# Side-chain preferences at a nanobody interface with a DUF5615 protein

The target is a DUF5615 domain-containing protein from *Pseudomonas*, possibly represented here by a single domain. Its binding site is formed mainly by two helical stretches that lie far apart in sequence.

Target sequence: MSYRFLIDECLSPKLVRMAHLSGHQATSVRDRGWCGLPDREIIRRTIEGEFTLVTNNSVDFRGTNPPGPGGLFAFEELHAGLLCLNTDQIVMPLEIQTAAFACVLNRLPRDLVNRVLEITAHGDGSHTLVEYELPKN

Starting nanobody (VHH) sequence: QVQLQESGGGLVQPGGSLRLSCAASGFTSGLSEDSWVRQAPGEGREWVSSIYDELGLIYYADSVKGRFTIARDNVKNTLYLLMDSLKSDDTAVYYCARIEFSSRSESWGQGTQVTVSS

This is the structural model for those sequences.
Amino acid sequence: MSYRFLIDECLSPKLVRMAHLSGHQATSVRDRGWCGLPDREIIRRTIEGEFTLVTNNSVDFRGTNPPGPGGLFAFEELHAGLLCLNTDQIVMPLEIQTAAFACVLNRLPRDLVNRVLEITAHGDGSHTLVEYELPKN
Amino acid sequence: QVQLQESGGGLVQPGGSLRLSCAASGFTSGLSEDSWVRQAPGEGREWVSSIYDELGLIYYADSVKGRFTIARDNVKNTLYLLMDSLKSDDTAVYYCARIEFSSRSESWGQGTQVTVSS
């Protein structure tokens, strides 16, 4: 049960170390030299590398009204999963990223093939997890 | 499975100080989160502080920032909470907890009572 994470450029590189220390493979957009690439290109590389993408830019990848149509992952026939870190706060500082990703690492399913796992960090310190298929069958 | 045991609770006047200890049985490798969580009478549990020692990261709830200090002694396998400038609102049972991410295990102590009263 080992994942291959790709950490998006807007998230802290400490999440790569968290994944490694938790027994997973991981790299980042920053470490790969992929910063500034369009999201469509990030998806292509994510698919080719069989990565589970970790992002806080959820709308671009899973769309505005998941699991409905929209978002770049909705057009992929096969992918290794999308992990969305969300917050109901204005910003997502390292503390929120760390807590959200730690919660996910403790609750990962067997795999995320053609699935999205979303975690939302709330202002009261609680987290909400939602998992669904994308594309929808 | 790690077992956790808190100590150091007691009765103290407002403005006083206490040090809580959480002794762990057994050592772990990989990423862990060590936390203090408290529960006042009739209330839900409130997260107080966490340390991710392997990452060099420490976090505090806003209600305790500047007054409480979390620390971990890896030689003694002990987690501490140094509490200064205690207020009546700090009265609670304080629990330590450890989450080990490689094994996906979660361990809790039985709690230690802290009472701040004039």

One stretch of the target runs from Lys14 to Gly23 and the other from Leu94 to Leu108. Numbering is sequential along each chain and follows no antibody scheme. All structures and binding effects described here are predicted by computation rather than measured. Each mutant is compared with the baseline, the best design up to that point.

## CDR2 and CDR3 across the two helices

The first mutant is Tyr59Ala/Arg104Lys. Binder Tyr59 rests against target Glu95 and Thr98 and hydrogen-bonds to the latter, while binder Arg104 contacts target Leu108 and bonds to its backbone. Predicted affinity decreases, and no reliable binding geometry emerges. Loss of the aromatic ring is a plausible cause, although the two substitutions cannot be separated here.

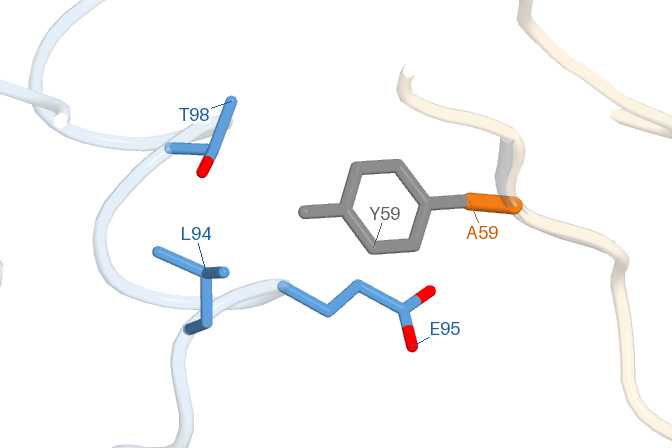
Tyr59Ala overlaid on the baseline pose near target Leu94, Glu95 and Thr98, with the old side chain gray, the new one orange and target residues blue. These views use one predicted model apiece and draw its polar contacts as dashes; the text counts only contacts that most of the models share.

Leu55Trp/Tyr59His alters the same tyrosine along with binder Leu55, which lies against target Arg17 and Met18 and makes a backbone hydrogen bond to Lys14. The modelled interaction gets weaker, leaving the nanobody's placement uncertain. Tryptophan may be too bulky, or histidine a poor match for the surface that tyrosine covers.

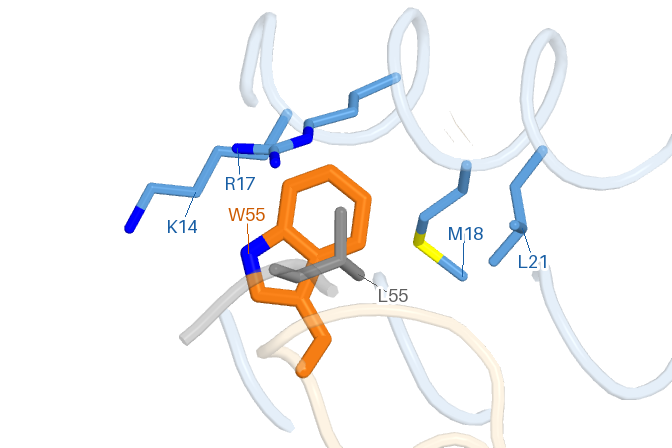
Leu55Trp beside target Lys14, Arg17, Met18 and Leu21.

Ile99Gln/Ser102Val falls within CDR3, where Ile99 only grazes target Asn106 and Ser102 hydrogen-bonds to the backbone of target Leu21. The pair is predicted to stabilize the complex greatly and becomes the baseline. Gln99 packs against target Asn106 and hydrogen-bonds to it, Val102 trades the serine's bond for contact with target Ser22, and binder Arg104 now also reaches Asn106. Both amide pairing and added nonpolar packing could contribute.

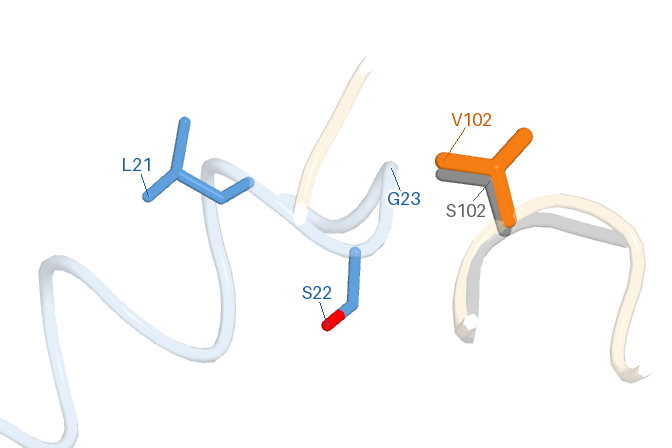
Ser102Val with target Leu21, Ser22 and Gly23.

In this baseline, binder Leu57 lightly brushes target Lys14, Leu94 and Thr98. With Leu57Ile, predicted affinity decreases. Isoleucine settles against target Lys14, and binder Tyr59 gains a hydrogen bond to the backbone of target Glu95, so the contacts do not explain the decline. Branching nearer the main chain may suit this position less well.

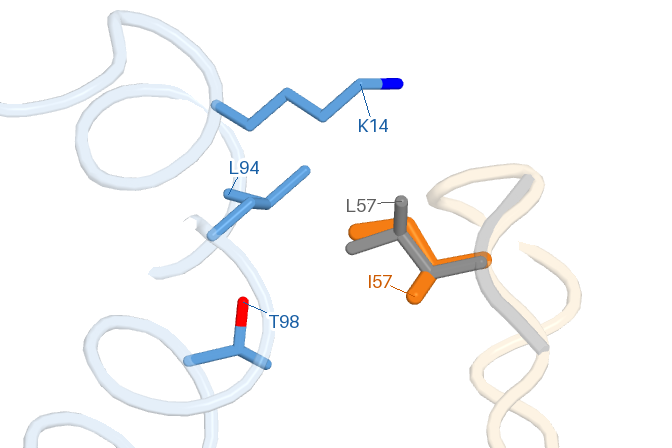
Leu57Ile among target Lys14, Leu94 and Thr98.

Tyr59His/Phe101Ser replaces two binder aromatics: Tyr59, on target Glu95 and Thr98, and Phe101, which spans target Ser22, Ala102, Leu105 and Asn106. The modelled interaction gets much weaker, with no dependable pose. Serine is probably too small to bridge the two helices, though the histidine may share the responsibility.

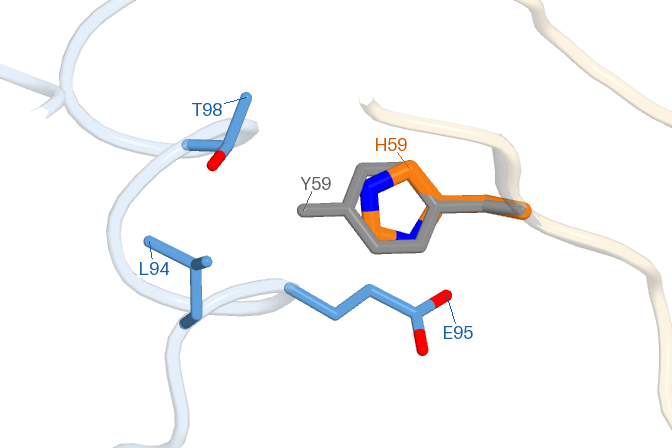
Tyr59His superimposed on the baseline pose, beside target Leu94, Glu95 and Thr98.

In Asp53Trp/Arg104Lys, the binder's aspartate has no persistent target contact, whereas its arginine touches target Asn106 and Leu108 and bonds to the Leu108 backbone. Predicted affinity is essentially unchanged, and the baseline is retained. Trp53 finds no steady partner, and Lys104 keeps only the contact with Asn106. The Leu108 contacts therefore seem dispensable here, unless the two substitutions offset each other.

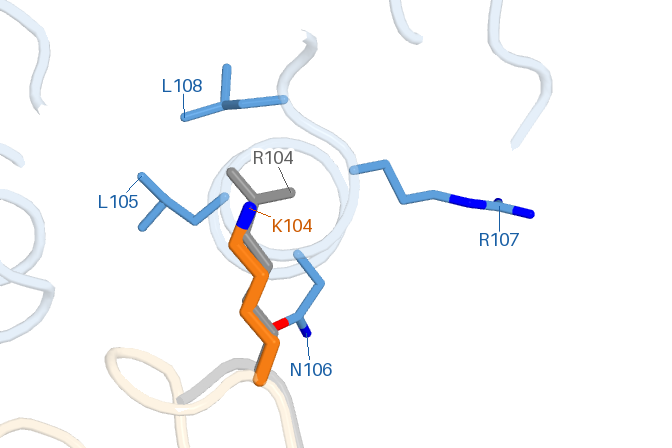
Arg104Lys alongside target Leu105, Asn106, Arg107 and Leu108.

## The aromatic face and the CDR3 edge

Tyr52Phe/Ile58Ser removes the hydroxyl from binder Tyr52, which sits on target Thr98, and replaces Ile58, which has no lasting contact with the target. The modelled interaction gets stronger, and both substitutions are carried forward. Phe52 touches target Thr98 and Ala102, as the tyrosine does in the starting design, while Ser58 remains unengaged. A less polar ring may suit this methyl-bearing patch, but an indirect effect of Ser58 is also possible.

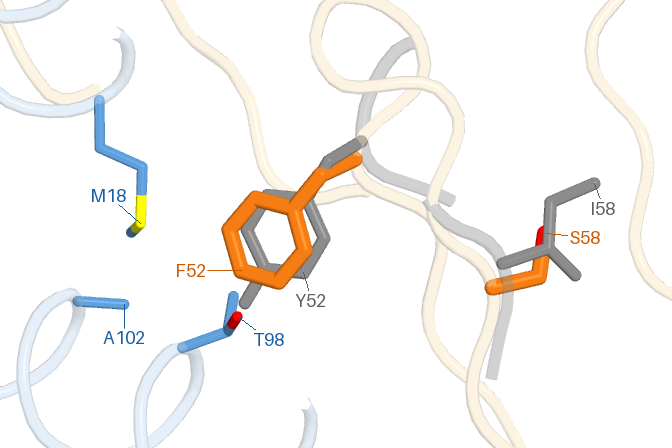
Tyr52Phe/Ile58Ser with target Met18, Thr98 and Ala102.

Tyr59Val/Phe101Asn exchanges the binder ring on target Glu95 and Thr98 for a small branched side chain, and the ring between the helices for an amide. This combination is predicted to destabilize the complex severely, and the nanobody cannot be placed with confidence. As with Tyr59His/Phe101Ser, the result suggests that at least one of these positions needs a large ring.

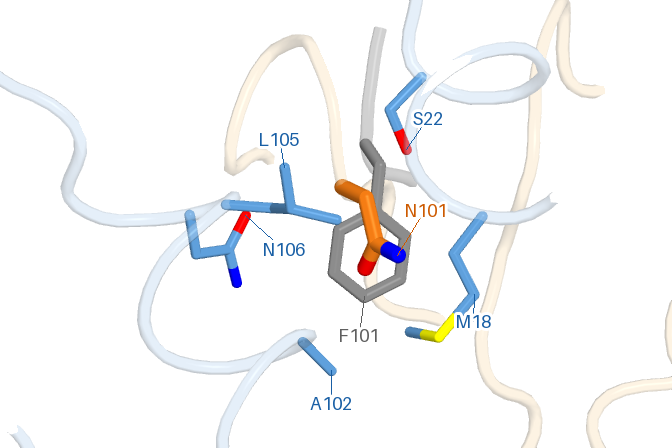
Phe101Asn laid over the baseline pose, with target Met18, Ser22, Ala102, Leu105 and Asn106.

Val102Thr/Arg104Ile changes the CDR3 residues that meet target Ser22 and target Asn106 and Leu108, respectively. Predicted affinity decreases sharply. Thr102 hydrogen-bonds to the backbone of target Leu21, like the original serine, and Ile104 touches only Asn106. Since Lys104 loses the same contacts without apparent cost, the likelier explanations are renewed polarity at 102 or the loss of a long, positively charged side chain at 104.

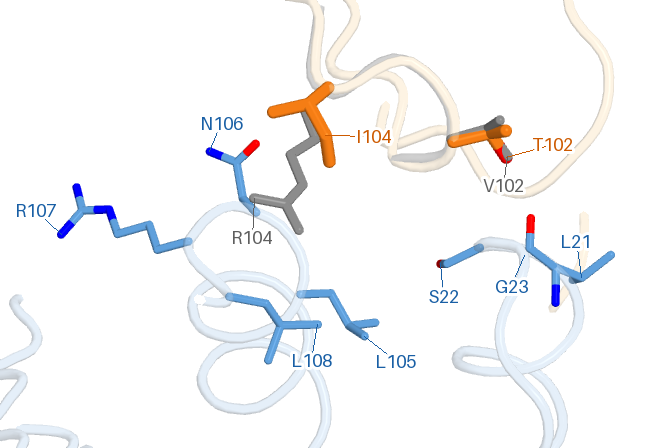
Val102Thr/Arg104Ile with target Leu21 to Gly23 and Leu105 to Leu108.

## Around the helix bearing Arg17 and Leu21

Binder Glu54 makes a backbone hydrogen bond to target Arg17, and its neighbour Leu55 covers target Arg17 and Met18. Glu54Ile/Leu55Gln makes the modelled interaction far weaker and yields no trustworthy arrangement of the complex. The pair removes a negative charge near basic target residues and puts a polar group at a hydrophobic contact, either of which could be costly.

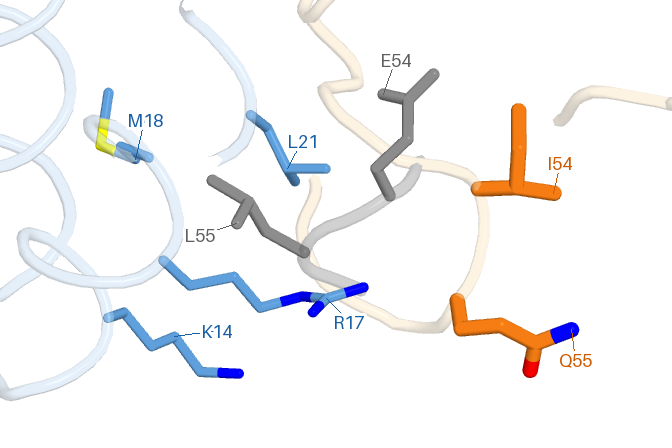
Glu54Ile/Leu55Gln overlaid on the baseline pose near target Lys14, Arg17, Met18 and Leu21.

Leu55Ile/Gln99Tyr swaps that leucine for its isomer and replaces the binder glutamine paired with target Asn106. A large decrease in predicted affinity follows. Both new residues keep their predecessors' contacts, and binder Leu57 gains one with target Thr98. However, binder Phe52 loses Thr98, and binder Arg104 loses both its packing on Asn106 and its bond to the Leu108 backbone. The altered shapes may shift how the loops sit, disturbing contacts elsewhere.

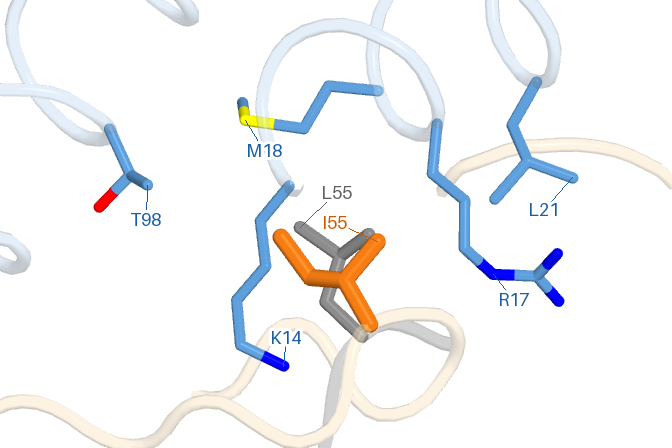
Leu55Ile with target Lys14, Arg17, Met18, Leu21 and Thr98.

Glu54Asn places a shorter, neutral side chain on the binder residue whose backbone bonds to target Arg17. On its own, it is predicted to destabilize the complex substantially. Asn54 preserves that bond and adds contact with target Leu21, so direct contacts do not account for the loss. Glutamate may provide longer-range attraction to target Lys14 and Arg17.

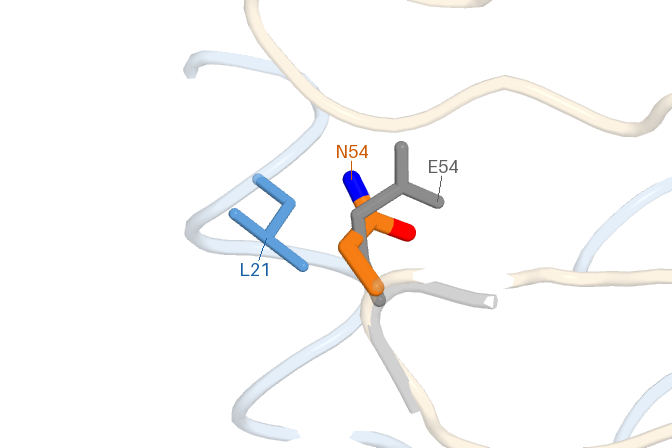
Glu54Asn next to target Leu21.

Leu55Phe/Arg104Met affects both stretches of the site, through the binder leucine on target Arg17 and Met18 and the arginine on target Asn106 and Leu108. The modelled interaction gets much weaker, and no pose is well defined. A ring may crowd position 55, as suspected for tryptophan, while methionine keeps much of arginine's length but none of its charge.

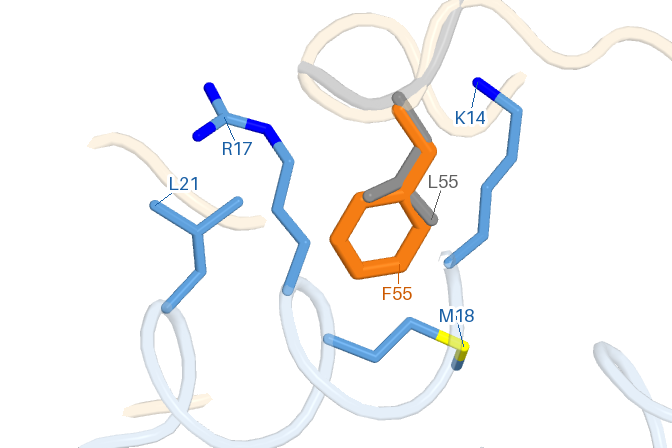
Leu55Phe superimposed on the baseline pose, with target Lys14, Arg17, Met18 and Leu21.

Asp53Glu adds one methylene to a binder side chain with no steady target partner. Predicted affinity increases, and this mutant becomes the baseline. Glu53 also lacks a persistent contact, leaving the gain unexplained by the interface. Better placement of the charge or a change in loop conformation are possibilities.

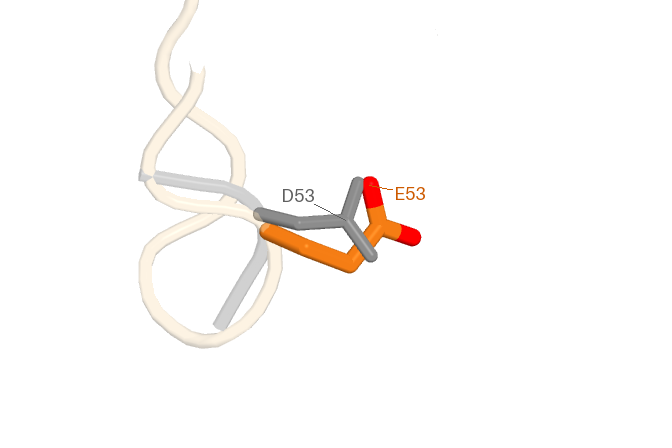
Asp53Glu, with no target residue near enough to be drawn.

Leu31Gln/Phe101His replaces the binder's helix-bridging phenylalanine together with CDR1 Leu31, which nestles against target Met18 and Leu21 and shares a main-chain hydrogen bond with the latter. Predicted affinity decreases steeply, and the binding geometry is unresolved. Both substitutions bring polar groups to largely nonpolar contacts, where shedding water would probably be costly.

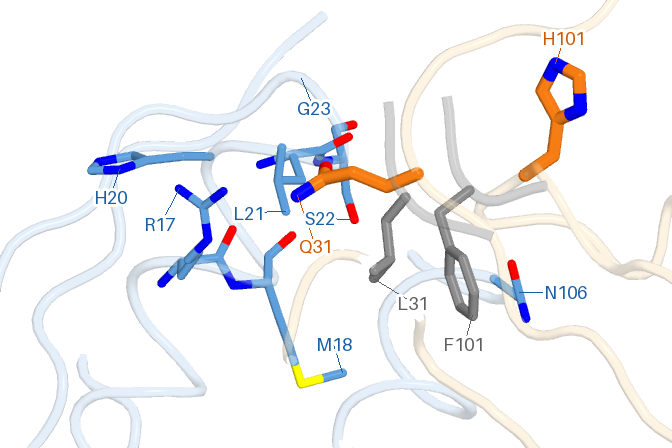
Leu31Gln/Phe101His laid over the baseline pose, with target Arg17, Met18, His20, Leu21, Ser22, Gly23 and Asn106.

## The interface as a whole

The best design of the series carries Tyr52Phe/Asp53Glu/Ile58Ser/Ile99Gln/Ser102Val. Its modelled interaction is far stronger than that of the starting nanobody, and its interface is predicted with confidence.

Final sequence: QVQLQESGGGLVQPGGSLRLSCAASGFTSGLSEDSWVRQAPGEGREWVSSIFEELGLSYYADSVKGRFTIARDNVKNTLYLLMDSLKSDDTAVYYCARQEFVSRSESWGQGTQVTVSS

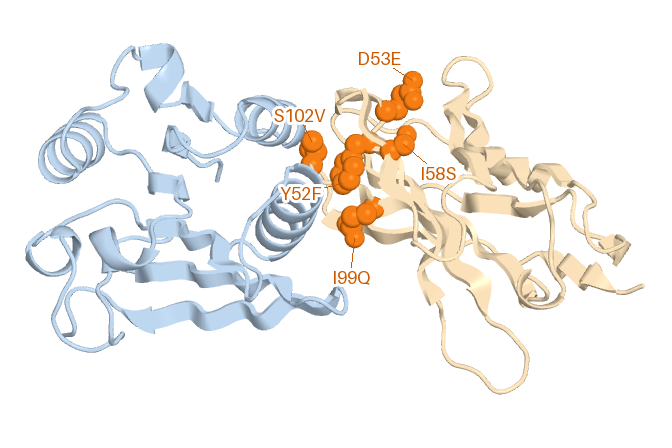
The whole final complex, with the target pale blue, the binder pale orange and side chains that differ from the start as orange spheres.

The predictions favor a binder that covers both helices with well-fitted hydrophobic side chains. Binder Leu31 and Leu55 lie around target Met18, Leu57 reaches target Lys14 and Leu94, Phe52 and Tyr59 share target Thr98, Phe101 spans the helices, and Val102 meets target Ser22. Among the binder's polar positions, they favor glutamate at 53 and 54, glutamine at 99 facing target Asn106, and probably a long basic residue at 104.

Only the preferences at binder positions 53, 54 and 57 rest on single substitutions, and the others are inferred from pairs. Within that limit, the predictions argue against removing the charge at 54 or 104, placing isoleucine at 57, replacing Leu55 with aromatic, polar or β-branched residues, and making positions 31, 59, 101 or 102 smaller or more polar.